Our target is a YCII-related domain-containing protein from Peribacillus cavernae: MFKAGFYENRVIIHPKNVAAYHCELSVGAFQNKKGVVISLRYVVLLNKTSKETPEDITVAHGHYLKDMHEGKKVVYSGPLEKIGGMVVYDANSKEEARKLVELDPFVSGNYREYEIYEWKQTIGL

Our starting binder is a nanobody of 121 residues: QVQLQESGGGLVQAGGSLRLSCAASGRPFRLMTMGWYRQAPGKERELVATIFSDGVKGYADSVRGRFTIARDNAKNTVYLQMNSLNPEDTAVYYCNAHEINPKSKEFDLYWGQGTQVTVSS

Folding the sequences together gives this model.
Amino acid sequence: MFKAGFYENRVIIHPKNVAAYHCELSVGAFQNKKGVVISLRYVVLLNKTSKETPEDITVAHGHYLKDMHEGKKVVYSGPLEKIGGMVVYDANSKEEARKLVELDPFVSGNYREYEIYEWKQTIGL
Amino acid sequence: QVQLQESGGGLVQAGGSLRLSCAASGRPFRLMTMGWYRQAPGKERELVATIFSDGVKGYADSVRGRFTIARDNAKNTVYLQMNSLNPEDTAVYYCNAHEINPKSKEFDLYWGQGTQVTVSS
Repeated sequence: MFKAGFYENRVIIHPKNVAAYHCELSVGAFQNKKGVVISLRYVVLLNKTSKETPEDITVAHGHYLKDMHEGKKVVYSGPLEKIGGMVVYDANSKEEARKLVELDPFVSGNYREYEIYEWKQTIGL
Repeated sequence: QVQLQESGGGLVQAGGSLRLSCAASGRPFRLMTMGWYRQAPGKERELVATIFSDGVKGYADSVRGRFTIARDNAKNTVYLQMNSLNPEDTAVYYCNAHEINPKSKEFDLYWGQGTQVTVSS
């Protein structure tokens, strides 16, 4: 099982000392919409195992991702070369993210193992 | 607020059948994804079967071909028909449901209390 080398990368955007962009200024604290814009997200790696995924589980996984994306809980998802897949959750806590991940048929059916990392996105909001 | 109530569990001999029911109250569940999970003593909870609002289904390998999930939206009920039971199917069976609330856009997740299924050899 490979662990992706994906690290939380925070870029604090300076300077907001020029008037019109205070919402992108770096401050000592991170905020949505009103100052420095950050989005607290959870990067989940869905690591392949030796267990092949059946067709019905693969289809169910797709429905799960569609539901979570429509509900604003999954922001991005896609395959990772050789590893398996990556899903980025917008959740209020790691505990919430874990509960959502464990609803994924790939996870709850024990076809994939997962790793979960807090990611404080500073660019690309 | 949605509440889920499982029924139909019990003791059955190996090779037998049981039908579990999970009734939802509080809101029509036609847009919800429903599922059955189980937990045997000392094991983690695992997926048994799931059914989406459009009727797409998924099954764990260990139950494929023996168990059937179905939903009746008019009765707000999901069923698990369990055939050819064996002692390894012994567990507490949990119904769950989730939805994206169309107004608040919040994710709502509900679990039942569980119903015991015991398969004797």

The site is a patch of helices and loops. The binder's CDR2 lies against target A60, H63 and Y64, while CDR3 covers target M68, L100 and L103. In the framework, binder L47 makes a backbone hydrogen bond with target S108, and binder R64 a salt bridge with target D56. Numbering is sequential along each chain, with no antibody scheme.

All structures and outcomes here are computed, so experiments might tell a different story. Each step makes swaps in the running best, initially our starting binder.

## Step 1: Across CDR2 and CDR3

We begin with D54H+V56N+G58R+H98M. Binder D54 hydrogen-bonds to target H63, and V56 rests against that same histidine. Binder G58 grazes target D56 and I57, and binder H98 lies on target M68 and L103.

Carrying these swaps, the binder is predicted to bind far more weakly than the running best. It cannot be placed reliably on the target, so contacts cannot tell us which swap is responsible.

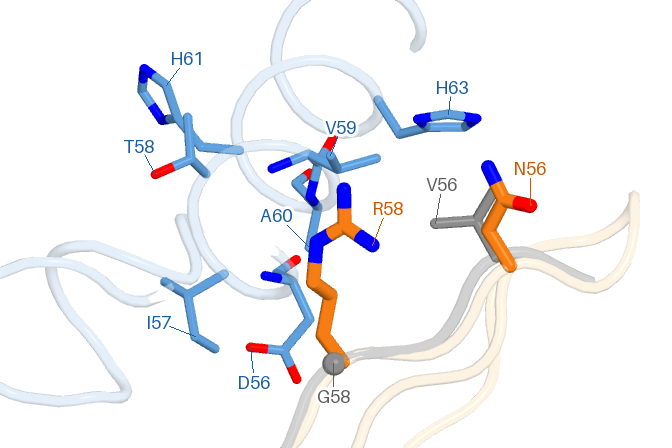
G58R and V56N are overlaid on the earlier pose near target D56, I57 and H63, with old side chains gray, new ones orange and target residues blue. The close-ups each come from a single predicted structure, whose polar contacts are dashed; the text follows the consensus of the predictions, so the two can differ.

## Step 2: An amide at 107

Next is F107N, replacing a ring that sits against target L100 and L103.

Set against the running best, this comes out far worse in predicted binding, again with no dependable pose. A small polar amide is probably a poor partner for two leucines.

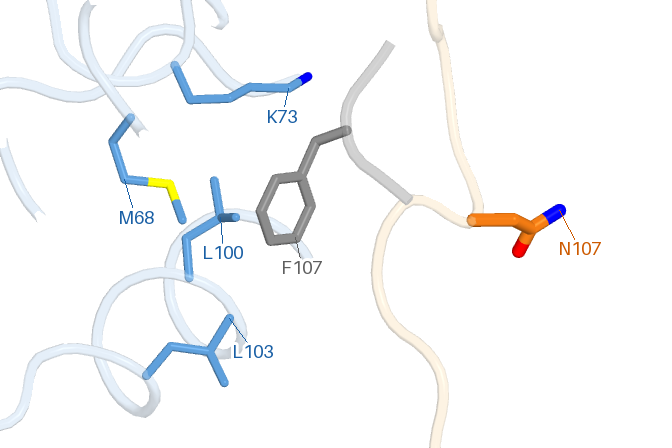
F107N is overlaid on the earlier pose beside target M68, K73, L100 and L103.

## Step 3: Positions 57 and 59

Now consider K57H+Y59S. Binder K57 only brushes target D56, while binder Y59 hydrogen-bonds to that aspartate through its backbone.

Note that this pair is expected to weaken the complex. H57 stays peripheral, and S59 loses the hydrogen bond. The tyrosine may help position the backbone, although we cannot separate the two swaps.

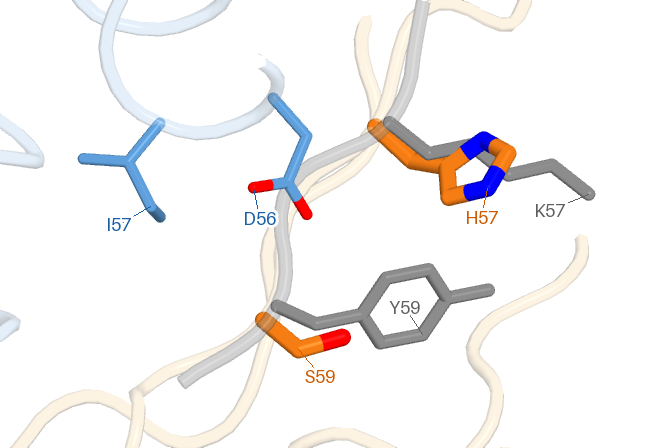
Y59S and K57H appear with target D56 and I57.

## Step 4: A hydroxyl at 52

F52Y adds a hydroxyl to a ring nestled against target A60, H63 and Y64.

After this swap, the computed affinity is far lower. Y52 hydrogen-bonds to the backbone of target A60 but loses its packing against Y64. Accommodating the hydroxyl seems to cost more than the new bond repays. Our starting binder remains the running best.

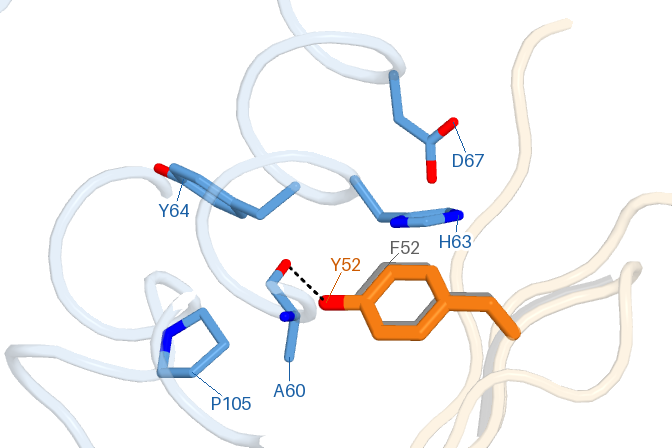
F52Y is shown among target A60, H63, Y64, D67 and P105.

## Step 5: A proline in CDR3

P102R changes a residue with no lasting hold on the target.

On evaluation, this binder is predicted to bind more strongly, and it becomes the running best. R102 finds no steady partner either. Binder D61 gains a backbone hydrogen bond to target Y111, but the contacts offer no clear explanation.

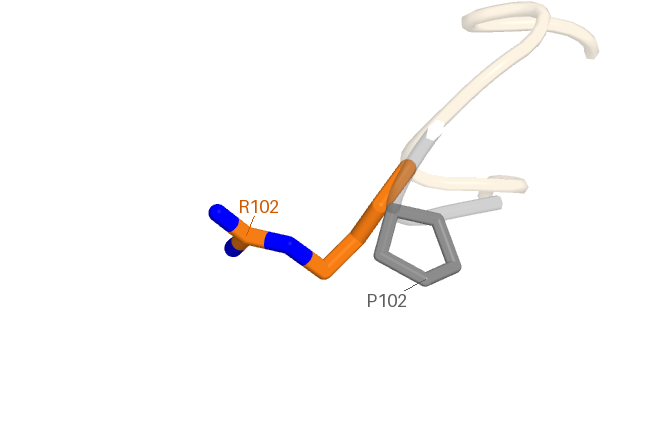
P102R is shown with no target residue close enough to draw.

## Step 6: Two CDR3 rings

Take H98Y+F107L. In the running best, H98 touches target L103, and F107 touches target M68, L100 and L103.

With this pair, the binder improves in modelled binding, and we carry both forward. Y98 spans target M68 and L103, while L107 meets target K99, L100 and L103. Unlike the earlier asparagine, leucine keeps position 107 hydrophobic. The pair plausibly fits this greasy surface better, though neither swap earns the credit alone.

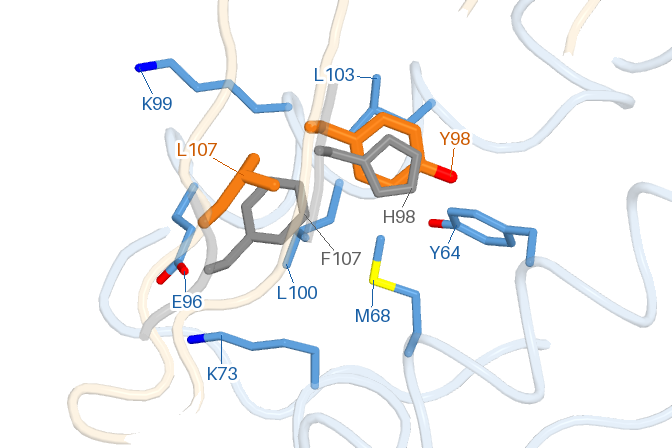
F107L and H98Y face target M68, K99, L100 and L103.

## Step 7: Positions 52 and 96

In F52H+N96W, we replace the ring against target A60, H63 and Y64, and an asparagine that scarcely reaches target L103.

Compared with the running best, the prediction is far worse. H52 hydrogen-bonds to target H63 and D67 but gives up A60 and Y64. W96 settles against target L103, which binder Y98 loses. New polar bonds may again be a poor trade for packing, though either swap could contribute.

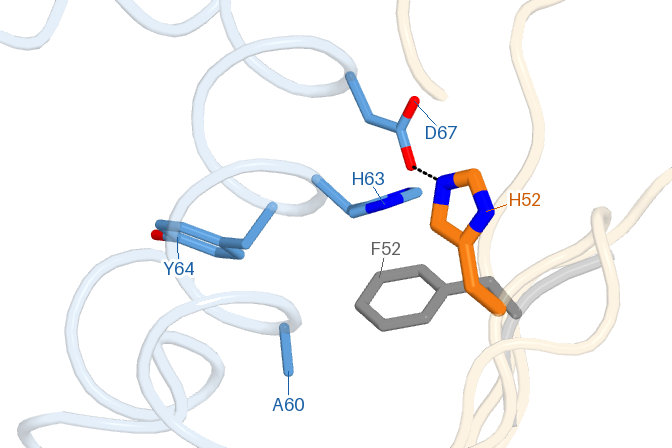
F52H appears beside target A60, H63, Y64 and D67.

## Step 8: Tryptophan at 104

S104W puts a large ring in place of a serine that has no regular target contact.

We see that it is expected to leave the complex about as stable as before. The tryptophan finds no partner either, which probably explains the indifference. We keep serine.

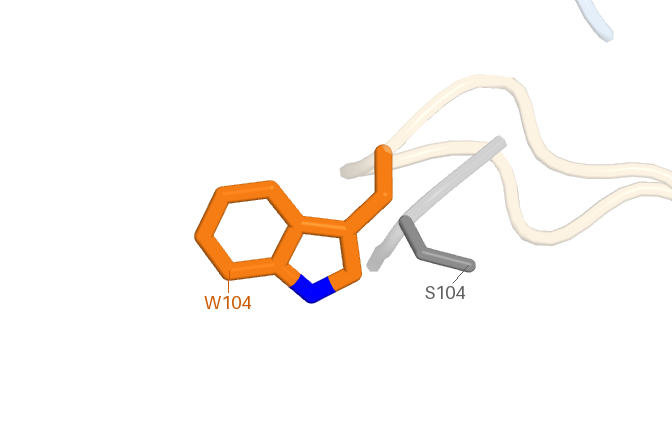
S104W is shown with no target residue within drawing range.

## Step 9: Redistributing the rings

Here we have F52Y+V56A+N96H+Y98T. Binder F52 contacts target A60, H63 and Y64, and V56 shares that histidine. Binder Y98 covers target M68 and L103, with N96 just reaching that leucine.

After these swaps, the predicted affinity falls far below the running best's. A56 still touches target H63, and H96 meets target L103. But Y52 again loses target Y64, and T98 abandons the tyrosine's packing. F52Y was damaging alone, so it likely bears some of the blame.

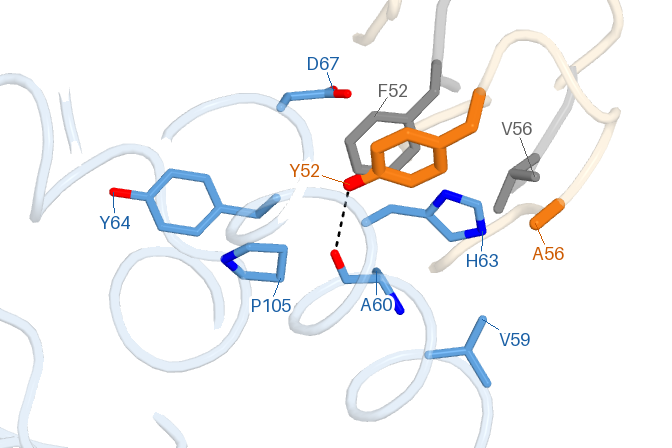
F52Y and V56A are drawn with target V59, A60, H63 and Y64.

## Step 10: One carbon at 100

I100V shortens a side chain lying against target M68, G71 and K73.

Once evaluated, this binder is predicted to bind about as strongly as the running best. Valine keeps the same partners, so the extra carbon seems dispensable. Binder R102 gains a salt bridge to target E70, without evident benefit. The running best stands.

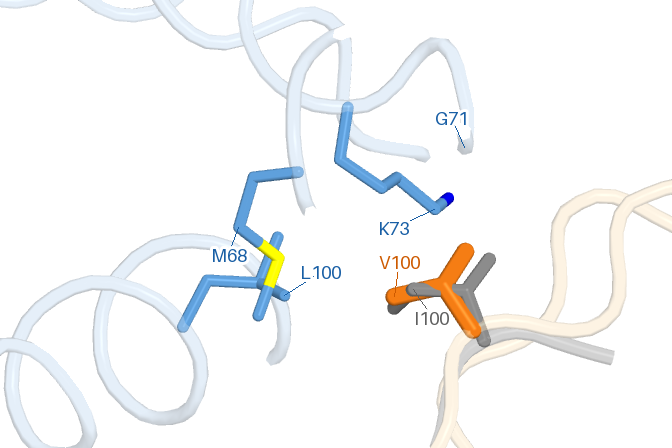
I100V sits beside target M68, G71, K73 and L100.

## Step 11: Positions 104 and 109

Next comes S104N+L109F. The serine has no steady partner, and the leucine only skims target L103.

Carrying both, the binder is impaired in computed binding relative to the running best. N104 remains unengaged, while F109 now presses against target L103. That added contact does not explain the decline.

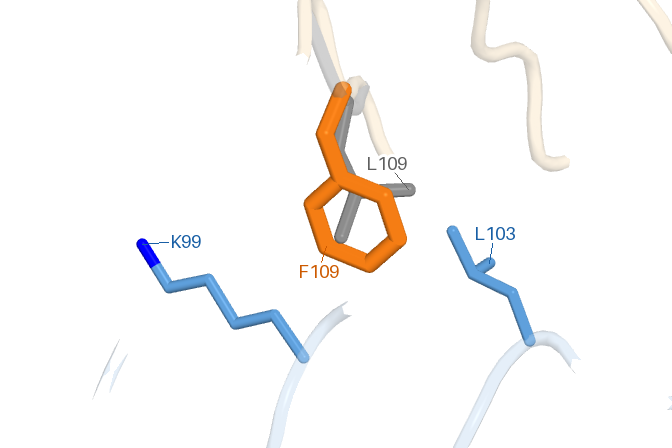
L109F appears with target K99 and L103.

## Step 12: Two tyrosines

Consider Y59K+Y98F. Binder Y59 bonds through its backbone to target D56, and binder Y98 rests on target M68 and L103.

Against the running best, the prediction is roughly equivalent, and neither swap is kept. K59 preserves the backbone bond, so that bond does not require a ring. F98 retains both partners and adds target Y64, suggesting that the ring matters more here than the hydroxyl.

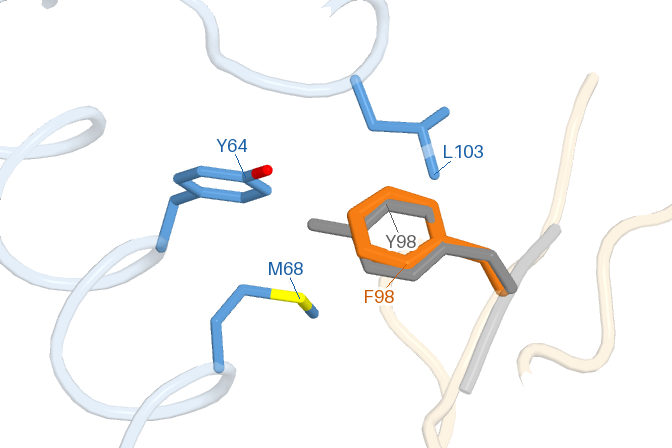
Y98F is shown against target Y64, M68 and L103.

## Step 13: All three CDRs

Now we try M34L+G58A+I100V+K105S. M34 has no stable target contact, G58 grazes target D56, and I100 touches target M68, G71 and K73. Binder K105 leans on target K72 and makes a backbone hydrogen bond to K73.

Note that this set is expected to strengthen the complex, so all four swaps enter the running best. A58 packs against target D56 and I57. S105 keeps the backbone bond and adds a hydrogen bond to the backbone of target G71. L34 stays out of contact, V100 keeps its partners, and binder R102 again pairs with target E70. Since I100V alone changed little, the new contacts at 58 and 105 are plausible contributors, but neither is isolated.

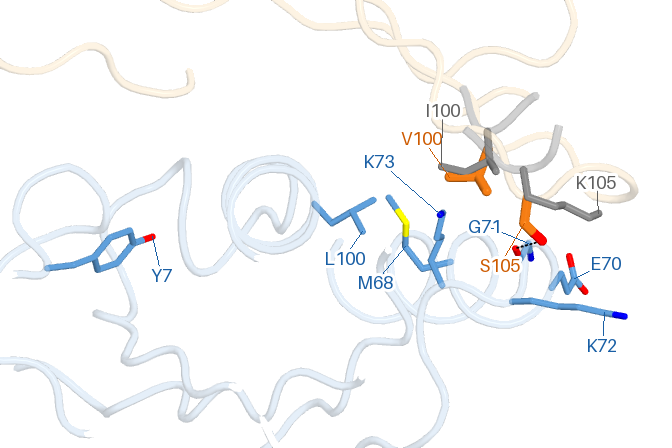
I100V and K105S lie near target M68, E70, G71, K72 and K73.

## Step 14: Valine at 58

A58V enlarges the side chain resting on target D56 and I57.

After this swap, the modelled affinity is far lower. Valine additionally reaches target A60, but binder Y59 loses its backbone bond to target D56, and binder D61 its packing against target Y111. Branching so close to the backbone may displace these neighbours.

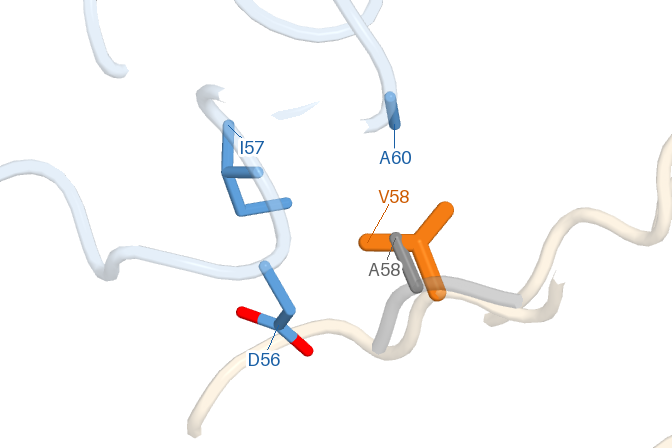
A58V is drawn with target D56, I57 and A60.

## Step 15: Position 58 with CDR3

Take A58Y+N96L+V100G+L107I. On the target, the alanine touches D56 and I57, the asparagine brushes L103, the valine meets M68, G71 and K73, and the leucine rests on L100.

On evaluation, predicted binding is about level with the running best, which we retain. Y58 extends to target A60 and P105, and L96 remains marginal. G100 makes a backbone bond to target K73. I107 packs against target M68, K73 and L100, with backbone bonds to E96 and K99. Meanwhile, binder L47 loses its bond to target S108, so gains and losses may cancel. Tyrosine's fit in this company suggests that size alone does not explain the valine result at 58.

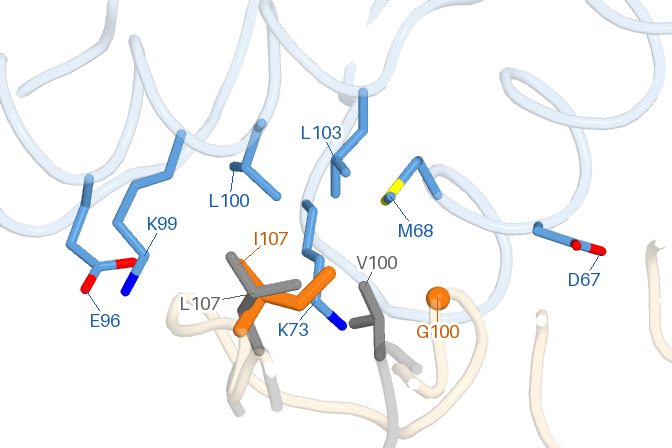
L107I and V100G appear with target M68, K73, E96, K99 and L100.

## The design and its lessons

The overall best comes from step 13. It carries M34L+G58A+H98Y+I100V+P102R+K105S+F107L and is predicted to bind far better than the start, with a confidently modelled interface.

Here is its sequence: QVQLQESGGGLVQAGGSLRLSCAASGRPFRLMTLGWYRQAPGKERELVATIFSDGVKAYADSVRGRFTIARDNAKNTVYLQMNSLNPEDTAVYYCNAYEVNRKSSELDLYWGQGTQVTVSS

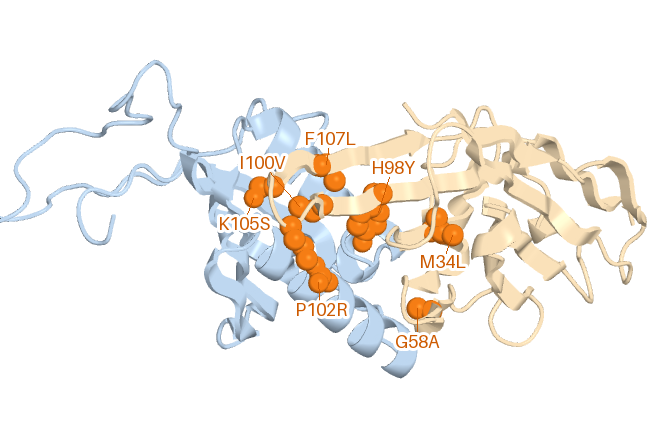
The whole complex shows the target in pale blue and the binder in pale orange, with side chains changed from the start as orange spheres.

So what does this target want? The predictions favor phenylalanine at binder position 52, against target A60, H63 and Y64. They favor a hydrophobic CDR3 face over target M68, L100 and L103: tyrosine or phenylalanine at 98, valine or isoleucine at 100, and a nonpolar residue such as leucine at 107. Arginine at 102 is favored for unclear reasons, as are alanine at 58 and serine at 105 within their group of swaps.

They also favor preserving the backbone bonds from binder 59 to target D56 and from binder 47 to target S108. They argue against tyrosine, and probably histidine, at 52, asparagine at 107 and valine at 58. Above all, they discourage buying a new contact at the expense of the packing around F52.